# Nanobody binding to a HicA family toxin

A mostly helical protein surface that mixes acidic, basic and aliphatic side chains poses a double problem: a binder must cover the nonpolar atoms without stranding charges away from water. Such a site, on an addiction module toxin of the HicA family, was the target for a 126-residue nanobody.

Target sequence: MIASEPTRTTVKRLKKAGFTRTDGKGSHATYRCPHGRVPVTVPDGHREISPGVLRKILKAIEDCQANCPK

Starting nanobody: EVQLLESGGGLVQPGGSLRLSCAASGFDFELRVMSWVRQAPGKGPEWVSGIGLLGDKTYYADSVQGRFTISRDNSKNTLYLQMNSLRAEDTAVYYCARSVRPGSKDPDYHRYIDSRGQGTLVTVSS

The predicted pose of the binder on its target:
């Protein structure tokens, strides 16, 4: 079970995993892995990231580990 | 600079239990899939179990399914393997591994491991 966390913490996780912000609309942005293959939508305009959204973000990082060259 | 340190191995009778731990440092543990591999005397490495970043997706080799439970505590940078109903064929050196994939029945799974520890010996004998 994961809990919500501050948005800056989630953005730090994405950056550590090599994801970069490629565009944004309103309170949401798309982050992509360094290979351009795995996108994830992040509400980085919100103060905190909900557990559901955080799960999706960590899943995207996991997917990059599975599908991108190493 | 990646360091993986396994512990918890020992001598145990058939049917017994052991819990292995792996202390991780030098990388962002919470952002990496992790696995356990083992190597029995005179044999090649064998993938045992793998776990996703959140700890909710777990994977097991057929030989250990139902007996072993992998888990992780990302706040402590620690990976665990609970081993129950141990058998003589489980005797091996067990390695904590940082992997690029959470697991595979592929006999070449070792190709997906980028770091592993020195291992902890588990001996299952009467």
């Amino acid at each position: 079970m994961i809990a919500s966390e501050p948005t800056r913490t989630t953005v730090k996780r994405l950056k550590k995993a090599g994801f970069t912000r490629t565009d944004g609309k309103g309170s949401h942005a798309t982050y992509r892995c360094p290979h351009g293959r795995v996108p994830v939508t992040v509400p980085d305009g919100h103060r905190e990231i909900s557990p559901g959204v955080l799960r999706k973000i960590l899943k995207a990082i996991e997917d990059c580990q599975a599908n991108c060259p190493k | 600079e990646v360091q993986l340190l396994e512990s918890g191995g020992g001598l145990v009778q058939p049917g017994g239990s052991l819990r292995l731990s792996c202390a991780a440092s030098g990388f962002d543990f919470e952002l990496r899939v992790m696995s356990w591999v083992r190597q029995a005397p005179g044999k090649g490495p064998e993938w045992v179990s793998g776990i996703g970043l959140l700890g909710d997706k777990t994977y097991y080799a057929d030989s250990v399914q139902g007996r072993f439970t992998i888990s992780r505590d990302n706040s402590k940078n620690t990976l665990y393997l609970q081993m129950n109903s141990l058998r003589a064929e489980d005797t091996a050196v067990y390695y904590c591994a940082r992997s690029v994939r959470p697991g595979s029945k592929d006999p070449d799974y070792h190709r997906y491991i980028d770091s592993r520890g020195q291992g902890t010996l588990v001996t299952v004998s009467s």

All structures and binding outcomes here were predicted by computation, and none came from an assay. Each mutant was built on the best design so far, called the baseline, and compared with it. Numbering runs sequentially along each chain, not by an antibody scheme, and residues belong to the binder unless assigned to the target.

Mutant 1. G52→I and D56→N in CDR2 were combined with R101→K in CDR3. The starting design had no reliable binding geometry, so the old residues had no assignable contacts. The predicted result was a loss of binding. The mutant could not be placed reliably either, leaving the cause unknown.

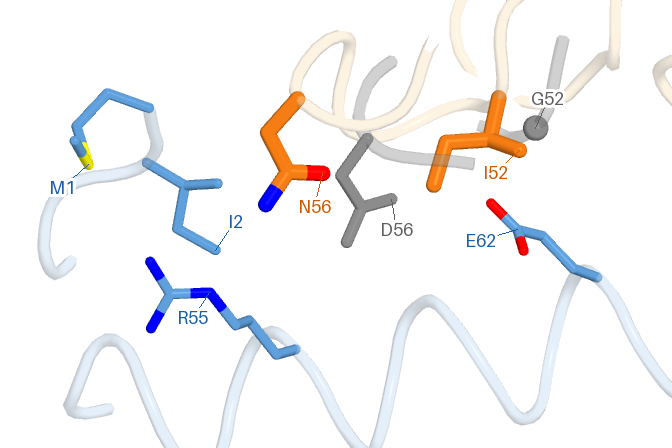
D56→N and G52→I near target I2, R55 and E62, with old side chains gray, new ones orange and target residues blue. These views use one predicted model apiece and draw its polar contacts as dashes; the text goes by what most predictions agree on, which may be fewer bonds.

Mutant 2. R32→T and V33→F in CDR1 accompanied G52→D, again at positions without known partners. Interaction with the target was predicted to be disfavoured. No dependable complex emerged to explain why.

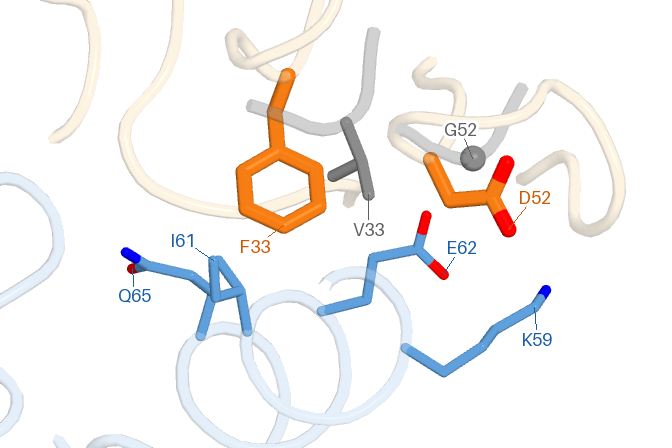
V33→F and G52→D beside target K59, I61, E62 and Q65.

Mutant 3. D28→E and V33→Q altered CDR1, while K57→W exchanged a CDR2 charge for an aromatic ring. The computed verdict was poorer binding. Contacts remained undefined.

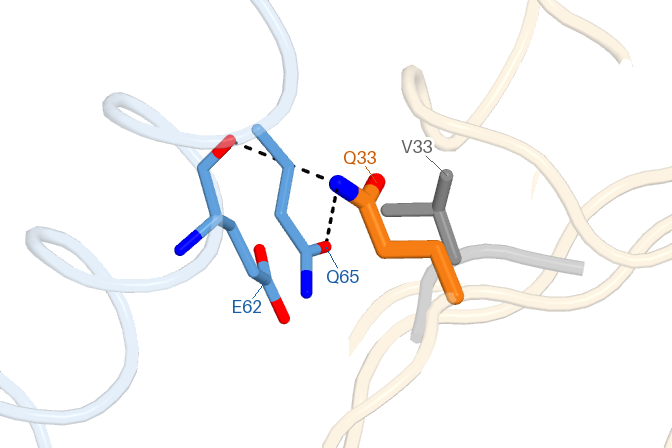
V33→Q beside target E62 and Q65.

Mutant 4. L31→N and V33→Y added polar groups to CDR1, and K57→E reversed a charge. Compared with the baseline, the set was predicted to reduce affinity. There was still no trustworthy geometry to interpret, and the starting design remained the baseline.

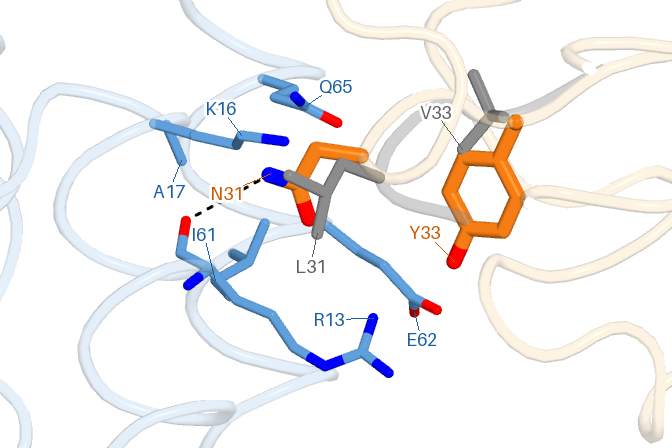
L31→N and V33→Y near target K16, A17, E62 and Q65.

Mutant 5. L54→V shortened a CDR2 side chain and V100→Y enlarged one in CDR3, neither having known partners. Against the baseline, this mutant ranked higher for predicted binding and took its place. A defined complex now appeared, with V54 against target I2 and L58, and Y100 against target Q65 and K70. Valine plausibly fitted the aliphatic patch, while tyrosine offered a broad face to long polar side chains, but their contributions were not separated.

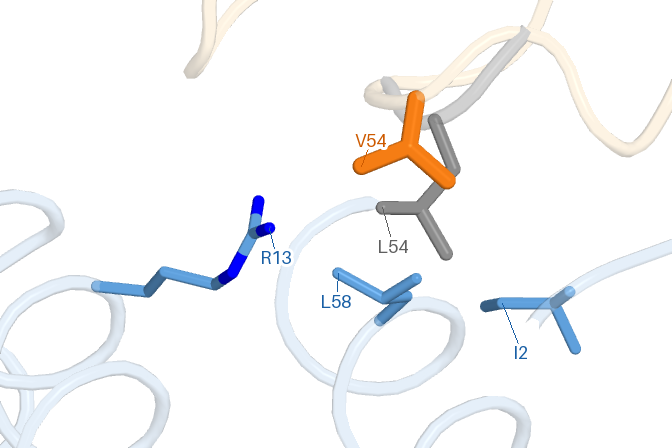
L54→V near target I2, R13 and L58, with the old binder superimposed on the new pose.

Mutant 6. The replacements were L31→M, S99→R and R101→I. L31 had rested on target K16 and A17, with a backbone hydrogen bond to target Q65. S99 had grazed that glutamine, and R101 had lain against target A66. Recognition was predicted to improve, and all three were carried forward. M31 kept the leucine's contacts and also reached target R13, perhaps through its longer, more flexible chain. R99 hydrogen-bonded to the backbone of target Q65, whereas I101 found no lasting partner. Elsewhere, V33 met target Q65 and K57 met target R55. The gain came despite D56 approaching the like charge of target E62, and despite E30, V54 and Y100 parting from target K16, I2 and K70, respectively.

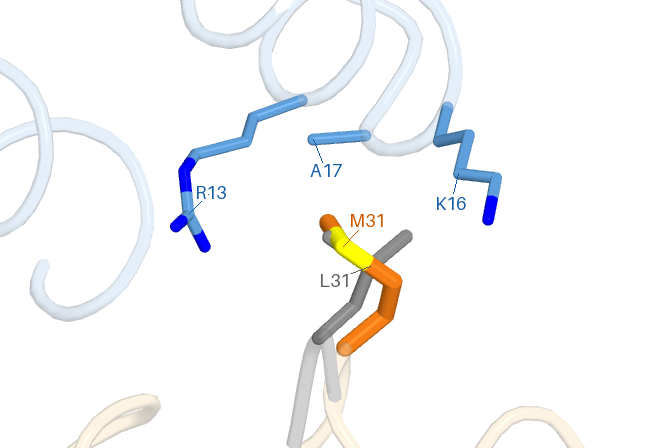
L31→M beside target R13, K16 and A17.

Mutant 7. L53→S, D56→Y and K57→E remodelled CDR2. L53 had packed against target I61 and E62, with a backbone hydrogen bond to the latter. D56 had touched target I2 and formed a salt bridge with target R55, which K57 also contacted. The predicted result was a large loss of binding. No reliable complex remained, probably because nonpolar packing and an ion pair were removed together.

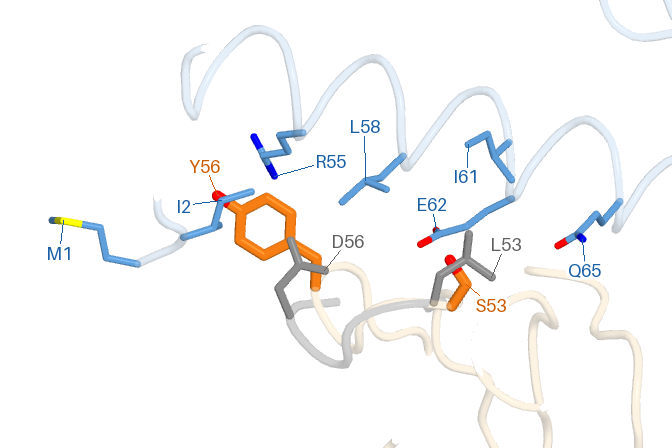
D56→Y and L53→S near target I2, R55, I61 and E62.

Mutant 8. G52→S was joined by two reversions, R99→S and I101→R. G52 had brushed target E62, R99 had bonded to the backbone of target Q65, and I101 had lacked a steady partner. Interaction was predicted to be favoured, and this became the baseline. S52 lightly touched target R55 and E62, S99 made no persistent contact, and R101 returned to target A66. E30 regained its salt bridge with target K16 and V54 its contact with target I2, although V33 loosened from target E62 and Q65. This design differed from mutant 5 only by M31 and S52, so that pair sufficed for a predicted gain without R99 or I101.

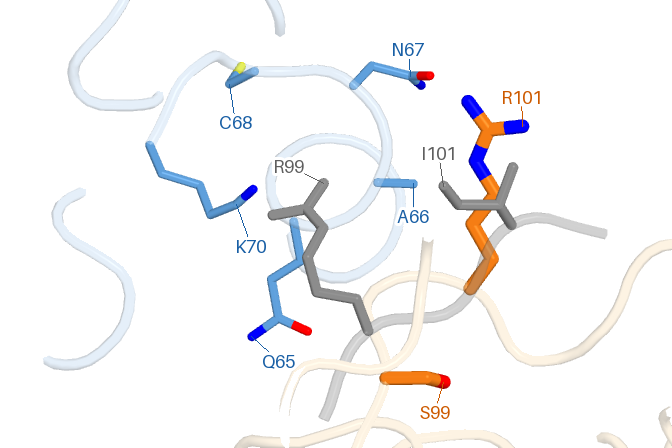
R99→S and I101→R near target Q65, A66, N67 and K70.

Mutant 9. V54→L and K57→T were combined with P107→Y in CDR3. V54 had covered target I2 and L58, K57 had leaned on target R55, and P107 had made no steady contact. The computed verdict was poorer binding. L54 kept target L58 but traded target I2 for R13, and V33 settled against target E62. Neither T57 nor Y107 engaged the target. A poorer fit to the aliphatic patch, or the missing lysine contact, could account for the decline.

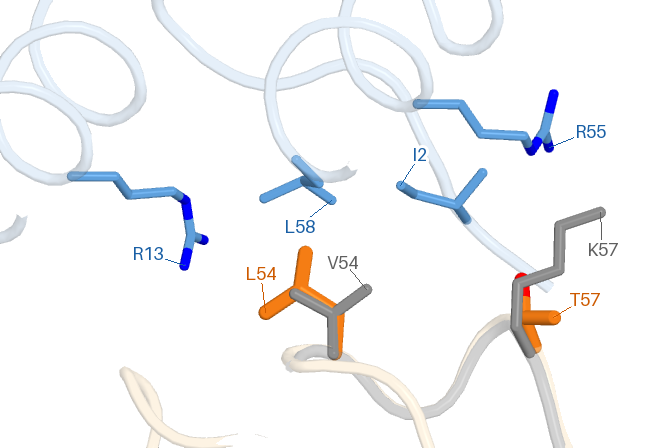
V54→L and K57→T near target I2, R13, R55 and L58.

Mutant 10. The replacements were R32→G, S52→R and L53→Y. R32 had skimmed target Q65, and S52 target R55 and E62, while L53 had sat against target I61 and E62. The set was predicted to reduce affinity sharply. The binder no longer had a defined position, suggesting that two larger neighbours crowded CDR2 against the helix, though glycine may also have loosened CDR1.

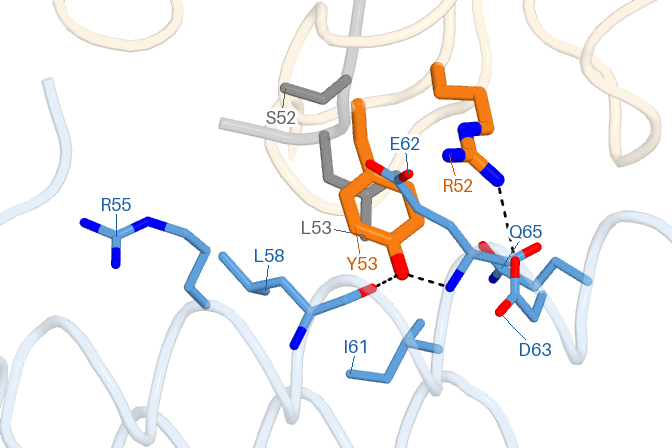
L53→Y and S52→R near target R55, L58, I61 and E62.

Mutant 11. D28→L, R32→Y and S52→F introduced more hydrophobic side chains. D28 had formed a salt bridge with target K16, whereas the other two had made only glancing contacts. The mutant ranked far below the baseline for predicted binding. It gave no dependable complex, and both the lost ion pair and the bulk at position 52 were plausible causes.

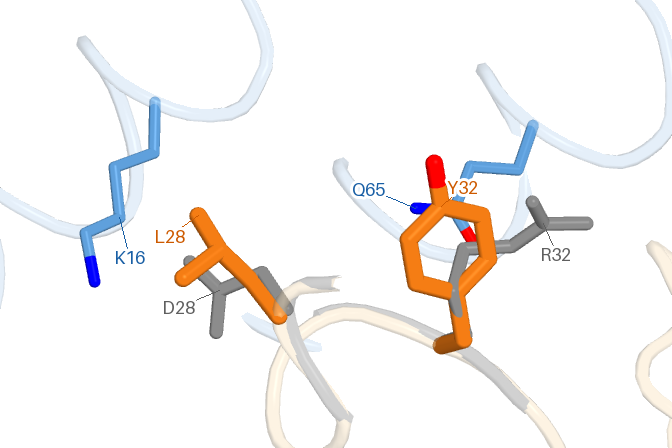
D28→L and R32→Y near target K16 and Q65, overlaid on the baseline pose.

Mutant 12. D28→S came with V33→I and V54→I. D28 had paired with target K16, V33 had grazed target E62 and Q65, and V54 had covered target I2 and L58. Recognition was predicted to deteriorate greatly. I54 kept both partners and I33 packed against target E62, but S28 scarcely reached target K16. The missing salt bridge was the most visible explanation, although the larger isoleucines may have contributed.

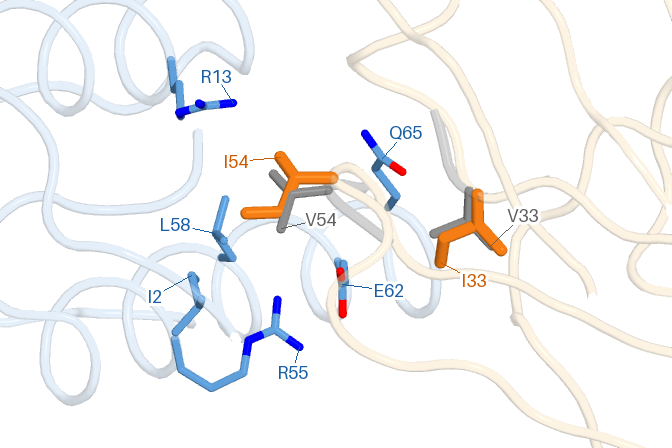
V54→I and V33→I near target I2, L58, E62 and Q65.

Mutant 13. D28→E lengthened an acid, while E30→R and R101→E reversed charges. D28 and E30 had both paired with target K16, and R101 had rested on target A66. The predicted result was a severe loss of binding. No reliable geometry survived. Repulsion between R30 and target K16 was a reasonable, but unisolated, explanation.

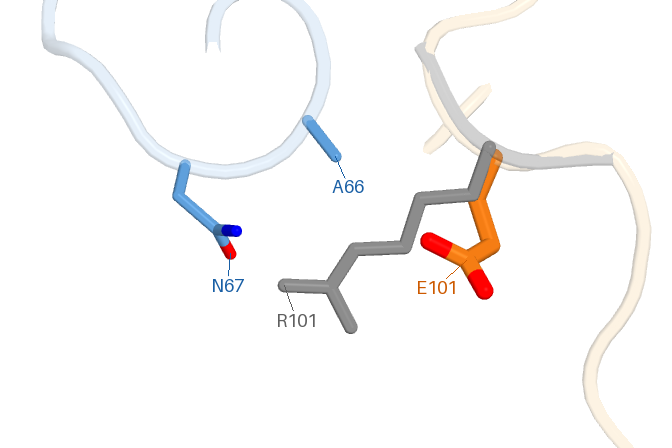
R101→E near target A66 and N67, overlaid on the baseline pose.

Mutant 14. S52→Y and V54→W put aromatic rings in CDR2, where serine had brushed target R55 and E62 and valine had met target I2 and L58. Interaction was predicted to be strongly disfavoured. The binder could not be placed with confidence, possibly because one or both rings exceeded the available space.

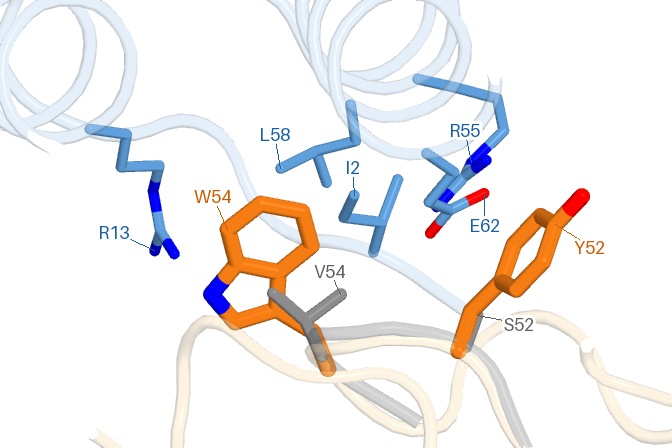
V54→W and S52→Y near target I2, R55, L58 and E62, overlaid on the baseline pose.

Mutant 15. V54→I accompanied Y100→G and R101→G. V54 had contacted target I2 and L58, Y100 target K70, and R101 target A66. The computed verdict was much poorer binding. I54 retained only target L58, and the glycines merely skimmed the surface around target Q65. New packing of M31 on target I61 and V33 on target E62 did not compensate, nor did a hydrogen bond from Y109 to that glutamate. The glycines probably cost CDR3 both contact area and rigidity.

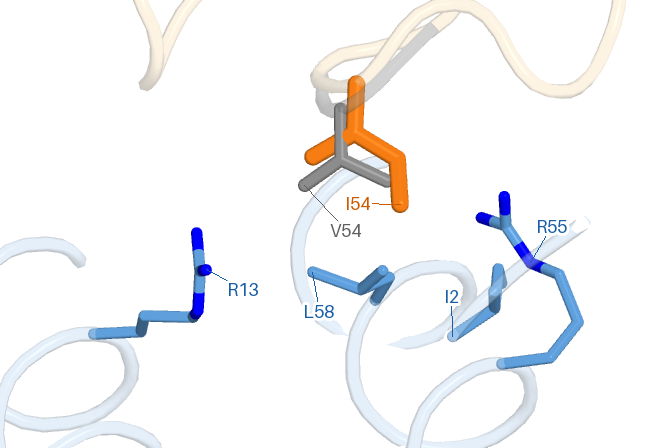
V54→I near target I2, R13, R55 and L58.

Mutant 16. S52→H and L53→I changed the serine that had bordered target R55 and E62 and the leucine that had lain on target I61 and E62. The pair was predicted to reduce affinity greatly. No defined complex remained. Histidine may have been too large, or the β-branch of isoleucine may have disturbed packing.

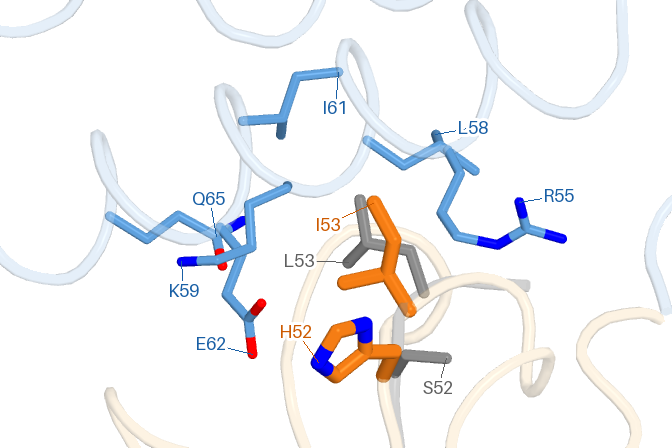
L53→I and S52→H near target R55, L58, I61 and E62.

The best design overall was mutant 8, which carried L31→M, G52→S, L54→V and V100→Y. It ranked far above the start for predicted binding, with moderate confidence in its modelled interface.

Final nanobody: EVQLLESGGGLVQPGGSLRLSCAASGFDFEMRVMSWVRQAPGKGPEWVSGISLVGDKTYYADSVQGRFTISRDNSKNTLYLQMNSLRAEDTAVYYCARSYRPGSKDPDYHRYIDSRGQGTLVTVSS

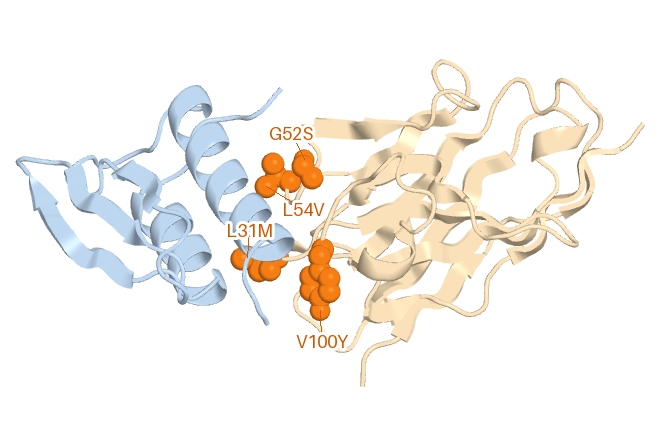
The final complex, with the target pale blue, the binder pale orange and side chains that differ from the start as orange spheres.

For this target, the predictions favoured acids at binder positions 28 and 30 to pair with target K16, and a flexible nonpolar M31 across target R13, K16 and A17. In CDR2 they favoured a small residue at 52, leucine at 53 against target I61 and E62, and compact valine at 54 on target I2 and L58, with D56 and K57 meeting target R55. In CDR3, Y100 and R101 supplied packing against target K70 and A66. The changes to avoid were bulk at 52, residues larger than valine at 33 or 54, removal of the salt-bridging acids, and glycines at 100 and 101. Because every mutant combined replacements, each preference at a single position remained an inference.